Client: A tryptophan stands out on the helical surface of my target, a nucleotidyltransferase-like protein from Trichococcus. I have an 84-residue minibinder against it.

The target sequence is: MFRKETIKESISALPLKPGDYCVITGTALVMHGIKEETKDIDISCTKEAFHTLADQGYQIKQGDFARKVIYSDDVEIFEDWHRGDITMIEEVPIASLESVIVMKKQLGREKDWIDIAKIEAHLAQQ

The starting binder is: QVKKIYRSDDKLAIRLDNGDTFTVYKDKNKIRFYFVDKNNNAIPIGPGVEYKDEEEVSEKFFFLVKQLKKNPSLFFYIIAIFSQ

Consultant: That tryptophan is W113. Every binding outcome here is a computational estimate based on predicted structures, and none has been measured. Substitutions are always in the binder, and the residues they touch are the target's.

Client: What about D to E at position 27 with Y to E at position 34? D27, on strand 3, rests against W113. Y34, on strand 4, hydrogen-bonds to E110 and contacts W113, I114 and A117.

Consultant: Predicted affinity falls sharply, and no reliable complex emerges. Glutamate at 34 would replace a ring with a charge on a largely nonpolar patch near acidic E110, which may explain it, though both substitutions could contribute.

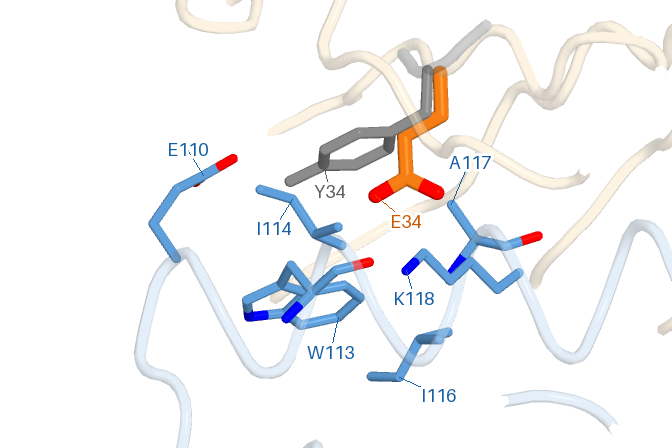
Y to E at position 34 is overlaid on the earlier pose near target E110, W113 and I114, with the old side chain gray, the new one orange and target residues blue. Only one of the repeated predictions is pictured each time, with dashes for its possible hydrogen bonds; the description keeps to bonds found in a majority of the models.

Client: And A to E at position 42 with P to S at position 44? Both lie on strand 5, where A42 meets K118 and P44 grazes E110.

Consultant: This mutant is a much poorer predicted binder, with no dependable pose. Glutamate might have paired with K118, but perhaps lacks room. Losing proline could also loosen the strand.

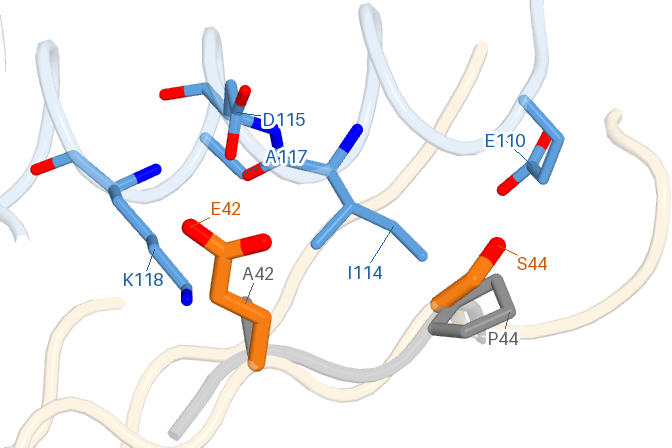
A to E at position 42 and P to S at position 44 are overlaid on the earlier pose near target E110, I114 and K118.

Client: Suppose we take Y to F at both positions 25 and 34. Y25, on strand 3, touches W113, I116 and E120, while Y34 has its hydrogen bond to E110 and its nonpolar contacts.

Consultant: Predicted affinity rises greatly, making this the current lead. F25 keeps its neighbors and adds A117. F34 gives up the hydrogen bond but stays against W113, I114 and A117. Burying a hydroxyl costs its bonds to water, so plain rings probably suit this patch better. The credit belongs to the pair.

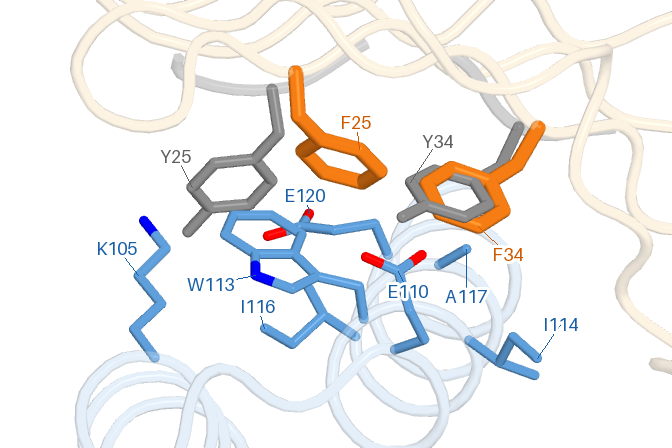
Y to F at positions 25 and 34 is shown with target E110, W113, I114, I116 and A117.

Client: From there, what of F to H at position 25 and V to A at position 36? F25 covers W113, I116, A117 and E120, and V36, on strand 4, lies over A117 and A121.

Consultant: The combination is predicted to be severely damaging, and the binder's placement becomes uncertain. A more polar ring and a shorter side chain would both reduce nonpolar coverage around A117.

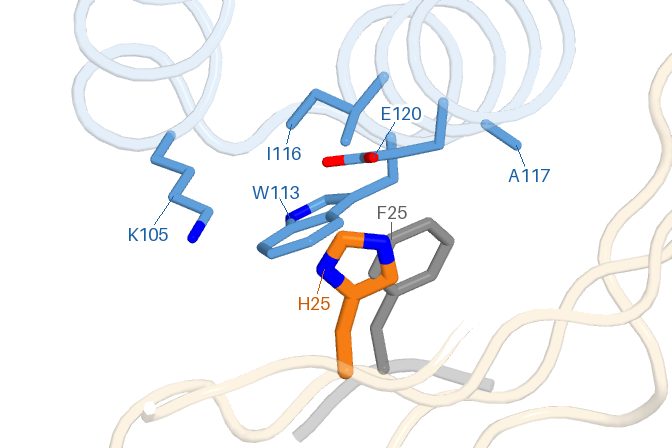
F to H at position 25 is shown beside target W113, I116, A117 and E120.

Client: How about D to W at position 10 with F to Y at position 25? D10 is a loop residue salt-bridged to K105, and F25 sits on the patch beside W113.

Consultant: That is expected to hurt badly, leaving no trustworthy pose. Tryptophan cannot supply the salt bridge, and tyrosine returns a hydroxyl to the patch. Either could be responsible.

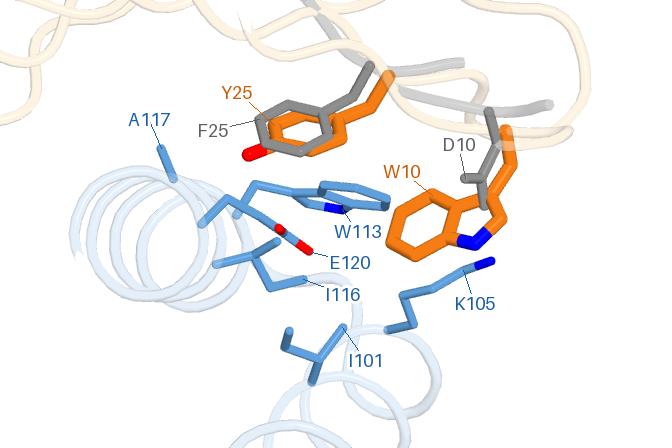
D to W at position 10 and F to Y at position 25 appear with target K105, W113 and I116.

Client: Consider N to G at position 40 and F to L at position 61. N40, on strand 5, contacts K118 and hydrogen-bonds to the backbone of the target's I34. F61, in helix 1, has no lasting target contact.

Consultant: It is a poorer predicted binder. G40 only brushes K118 and the hydrogen bond is gone, although the binder's T23 now reaches A121. L61 stays out of the interface. Removing the side chain at 40 is the likelier cause, but an effect of L61 on the fold remains possible.

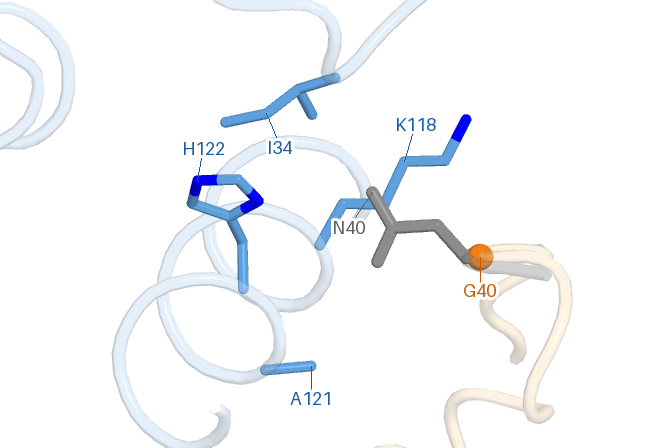
N to G at position 40 is shown among target I34, K118, A121 and H122.

Client: What happens with F to L at position 34 and A to R at position 42? F34 contacts W113, I114 and A117, and A42 contacts K118.

Consultant: Predicted affinity drops steeply, with no convincing complex. Leucine is at least still nonpolar, whereas arginine brings bulk and positive charge next to K118. I suspect the arginine more.

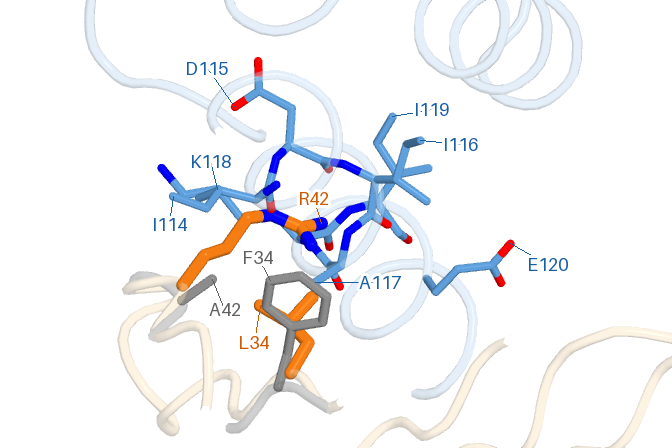
F to L at position 34 and A to R at position 42 are overlaid on the earlier pose near target I114, A117 and K118.

Client: Take R to A at position 32 with F to V at position 34. R32, on strand 4, forms a salt bridge with E110, and both residues lean on W113.

Consultant: These are predicted to be very damaging, and the pose is unresolved. Alanine cannot pair with E110, and valine has far less reach than phenylalanine, so W113 may lose two partners at once.

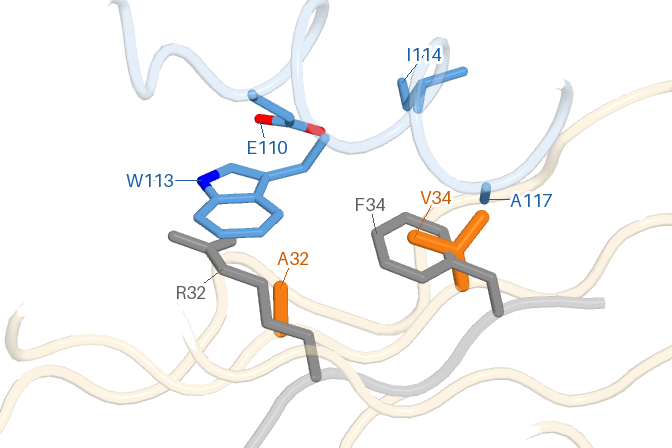
R to A at position 32 and F to V at position 34 appear with target E110, W113, I114 and A117.

Client: And R to I at position 32 with A to Q at position 42? The old contacts are E110 and W113 for R32, and K118 for A42.

Consultant: This is a far poorer predicted binder, without a reliable pose. Isoleucine forfeits the salt bridge. Acidic, basic and neutral replacements at 42 have now all accompanied large losses, which suggests limited space, though none came alone.

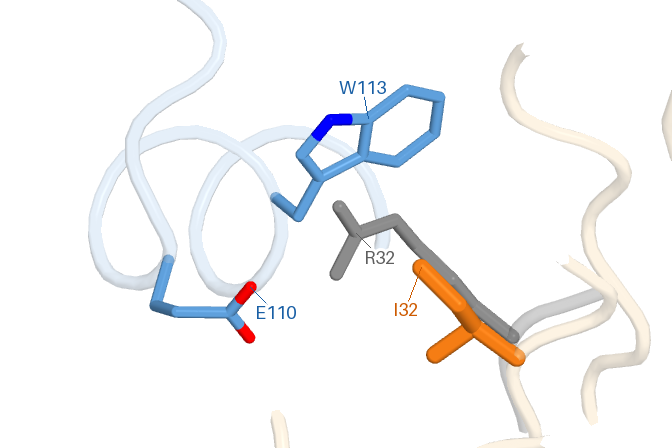
R to I at position 32 is overlaid on the earlier pose beside target E110 and W113.

Client: What about Y to K at position 6 and T to V at position 21? Y6, on strand 1, contacts A124 and hydrogen-bonds to its backbone. T21, on strand 3, touches A121.

Consultant: Together they are expected to help, and this becomes the current lead. K6 merely grazes L123, while V21 retains A121. Valine swaps threonine's hydroxyl for a methyl, plausibly a better match for alanine. The contacts do not explain any benefit from lysine.

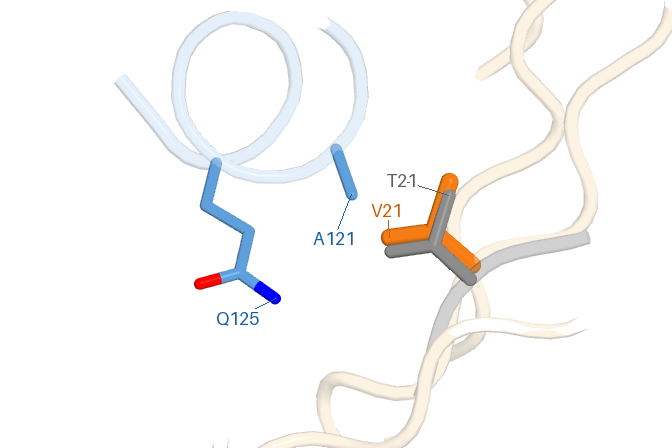
T to V at position 21 is shown with target A121 and Q125.

Client: On that lead, how does F to Y at position 25 fare with V to F at position 36? F25 lies against W113, I116, A117 and E120, and V36 against A117 and A121.

Consultant: Predicted affinity falls a long way, and no placement is credible. Besides the hydroxyl at 25, a ring at 36 may be too large where the sheet approaches the two target alanines.

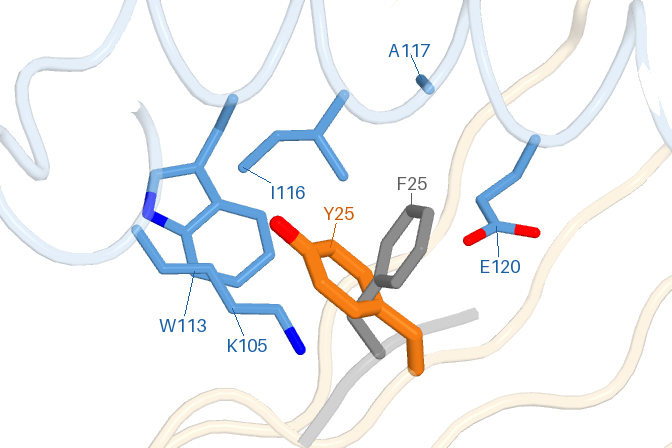
F to Y at position 25 is overlaid on the earlier pose near target W113, I116, A117 and E120.

Client: Suppose F to Y at position 25 comes with F to A at position 34. Both rings touch W113 and A117.

Consultant: The pair is expected to hurt greatly, with no well-defined complex. Alanine would probably leave a gap over I114 and A117 just as the neighboring ring turns more polar.

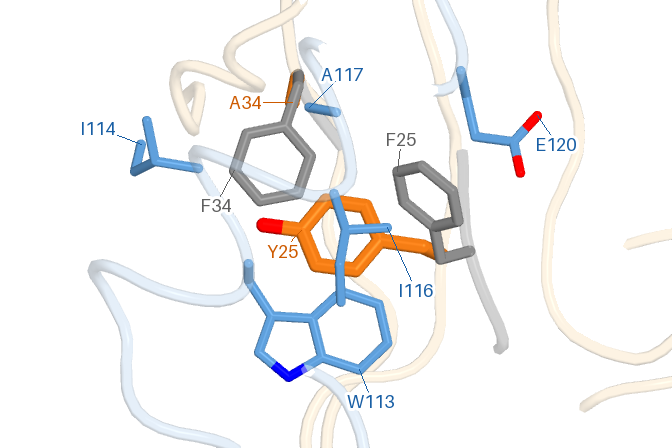
F to Y at position 25 and F to A at position 34 are overlaid on the earlier pose near target W113, I114 and A117.

Client: What of F to M at position 25 and R to Q at position 32? Both contact W113, and R32 also pairs with E110.

Consultant: That mutant is a much poorer predicted binder, and its pose is uncertain. Methionine lacks the flat aromatic face, and glutamine lacks the charge. Every replacement of R32 has coincided with a large loss, though always alongside another substitution.

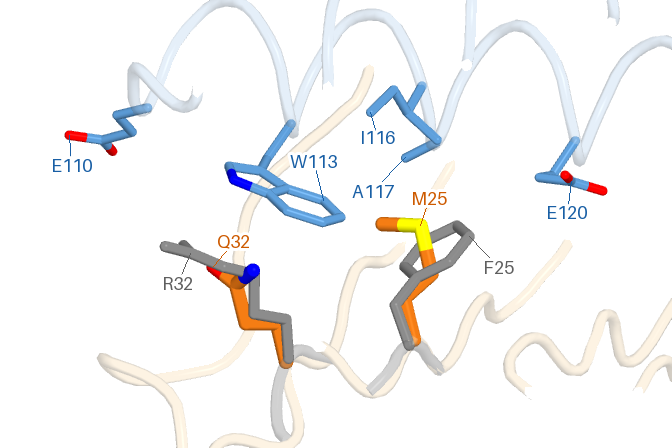
F to M at position 25 and R to Q at position 32 appear with target E110, W113 and I116.

Client: And V to G at position 21 with F to Y at position 25? V21 rests on A121, and F25 on the patch around W113.

Consultant: This is predicted to be highly damaging, giving no dependable pose. Glycine has no side chain to meet A121 and tends to destabilize strands, which may compound any cost of the hydroxyl.

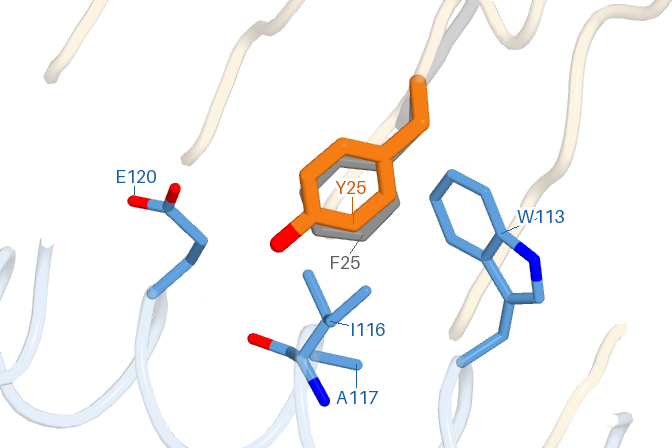
F to Y at position 25 is shown near target W113, I116, A117 and E120.

Client: How about A to V at position 13 and D to F at position 27? A13, on strand 2, hardly reaches A124, and D27 contacts W113.

Consultant: They are predicted to be tolerated, with essentially no change, so the current lead stays. V13 brushes E120 and A124, and F27 lies against K105 and W113. Position 27 apparently accepts a ring, but the extra contact brings no net gain here.

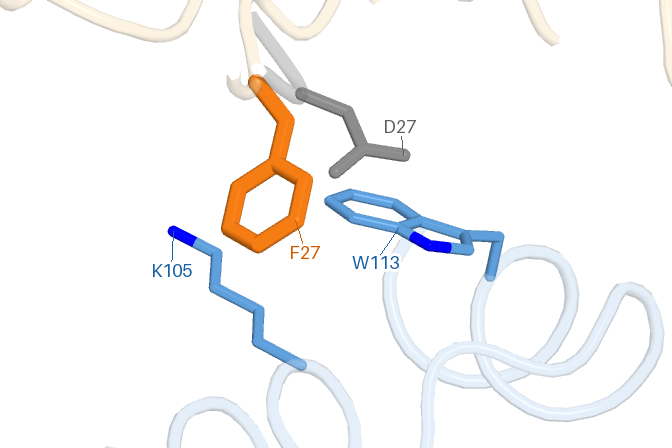
D to F at position 27 is shown beside target K105 and W113.

Client: Consider A to I at position 13 with N to L at position 40. A13 just skims A124, and in this lead N40 contacts K118.

Consultant: Predicted affinity rises, and this mutant takes over as the current lead. I13 settles against E120, L40 against the target's I34, A121 and H122, and the binder's D27 gains a hydrogen bond to W113. The larger nonpolar side chains probably fill space at the interface's edge, though their shares cannot be separated.

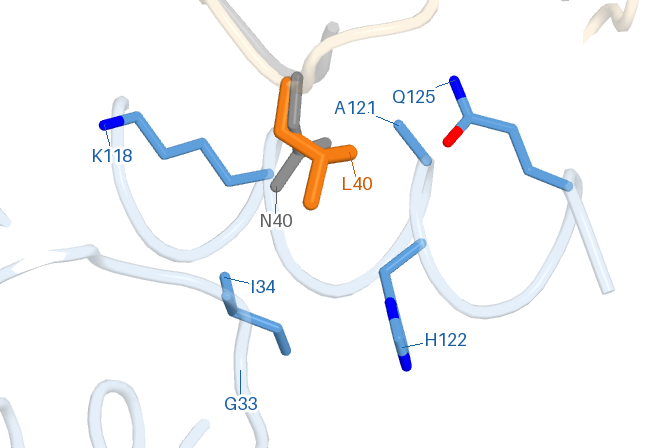
N to L at position 40 is shown among target I34, K118, A121 and H122.

Client: From that lead, what about K to E at position 11 with F to Y at position 25? K11, on strand 2, rests on E120 and forms a salt bridge with it. F25 touches W113, I116, A117 and E120.

Consultant: It is a poorer predicted binder. E11 puts a negative charge near E120, probably turning attraction into repulsion. Y25 keeps all the ring's contacts, so tyrosine can fit, and any cost from its hydroxyl remains unisolated.

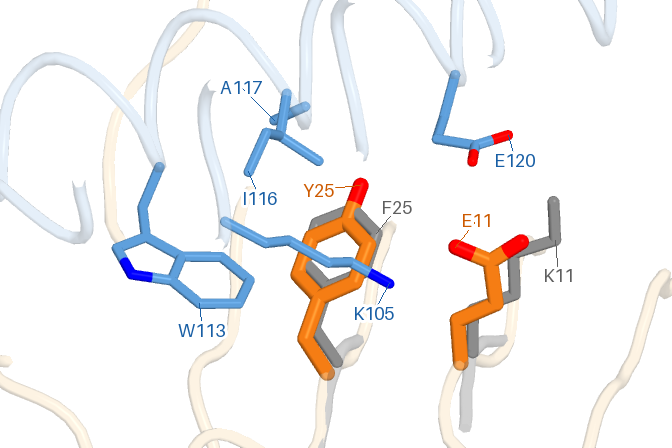
K to E at position 11 and F to Y at position 25 appear with target W113, I116 and E120.

Client: And R to W at position 15 with V to A at position 36? R15, on strand 2, contacts Q125 and hydrogen-bonds to the backbone of A124. V36 covers A117 and A121.

Consultant: These are expected to hurt. W15 keeps that hydrogen bond and rests on A124 instead of Q125, while A36 scarcely reaches A121. The binder's L40 gains a backbone hydrogen bond to K118 and P44 meets I114, but A42 loses K118. Thinner packing at 36 is a plausible cause, and would suit the earlier alanine result.

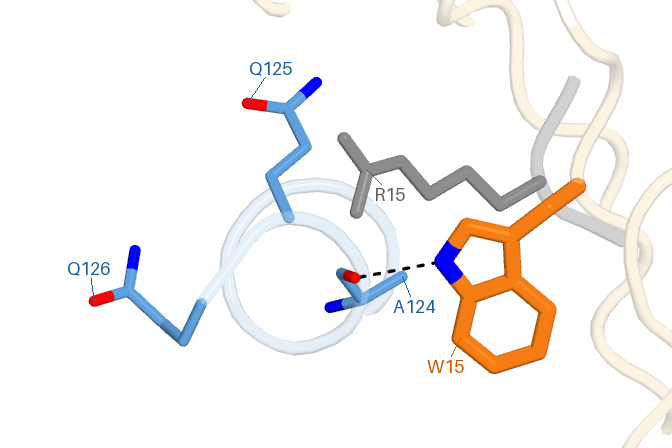
R to W at position 15 is shown beside target A124, Q125 and Q126.

Client: What about R to V at position 15 with F to L at position 34? R15 engages A124 and Q125, and F34 engages W113, I114 and A117.

Consultant: Predicted affinity is about level, so the current lead stands. V15 only grazes A124 and Q125, and L34 keeps I114 and A117 but loses W113. Contacts gained by the binder may compensate: K4 hydrogen-bonds to the backbone of A124, K6 rests on A124, and T23 meets A117. Leucine's acceptance here adds to the suspicion on arginine at 42 earlier, although the leads differ.

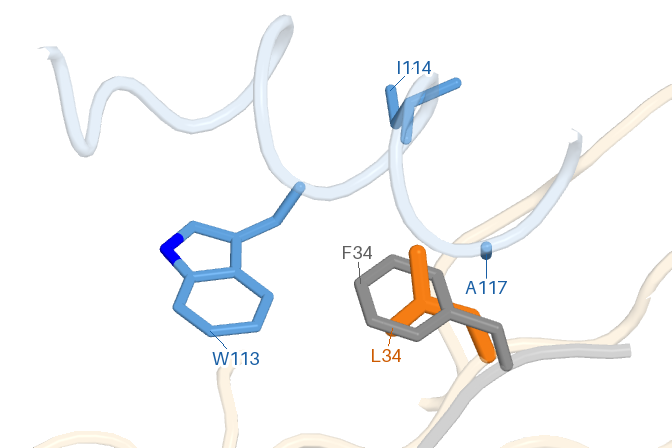
F to L at position 34 is shown with target W113, I114 and A117.

Client: Which design comes out best overall?

Consultant: The one carrying Y to F at positions 25 and 34, Y to K at position 6, T to V at position 21, A to I at position 13 and N to L at position 40. It is a far better predicted binder than the start, with a confidently modelled interface.

Its sequence is: QVKKIKRSDDKLIIRLDNGDVFTVFKDKNKIRFFFVDKNLNAIPIGPGVEYKDEEEVSEKFFFLVKQLKKNPSLFFYIIAIFSQ

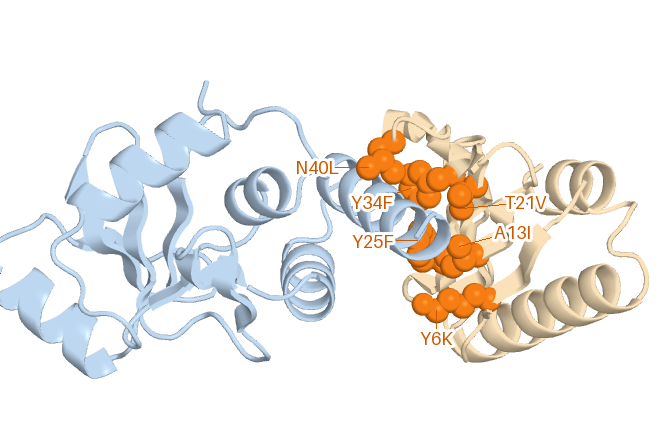
The whole final complex shows the target in pale blue, the binder in pale orange and the side chains that differ from the start as orange spheres.

Client: So what does this target want from a binder?

Consultant: The predictions favor a nonpolar sheet face over the target's W113, I114, I116, A117 and A121. On the binder, that means phenylalanine at 25, phenylalanine or possibly leucine at 34, valine at 21 and 36, and larger aliphatic side chains at 13 and 40. Around that core they favor keeping complementary charges: D10 with target K105, K11 with target E120, and R32 with target E110. Positions 15 and 27 look more permissive.

They disfavor polar or very short side chains in the core, extra bulk at 36 or 42, and an acid facing E120. Since the substitutions all came in pairs, each single-position preference is an inference.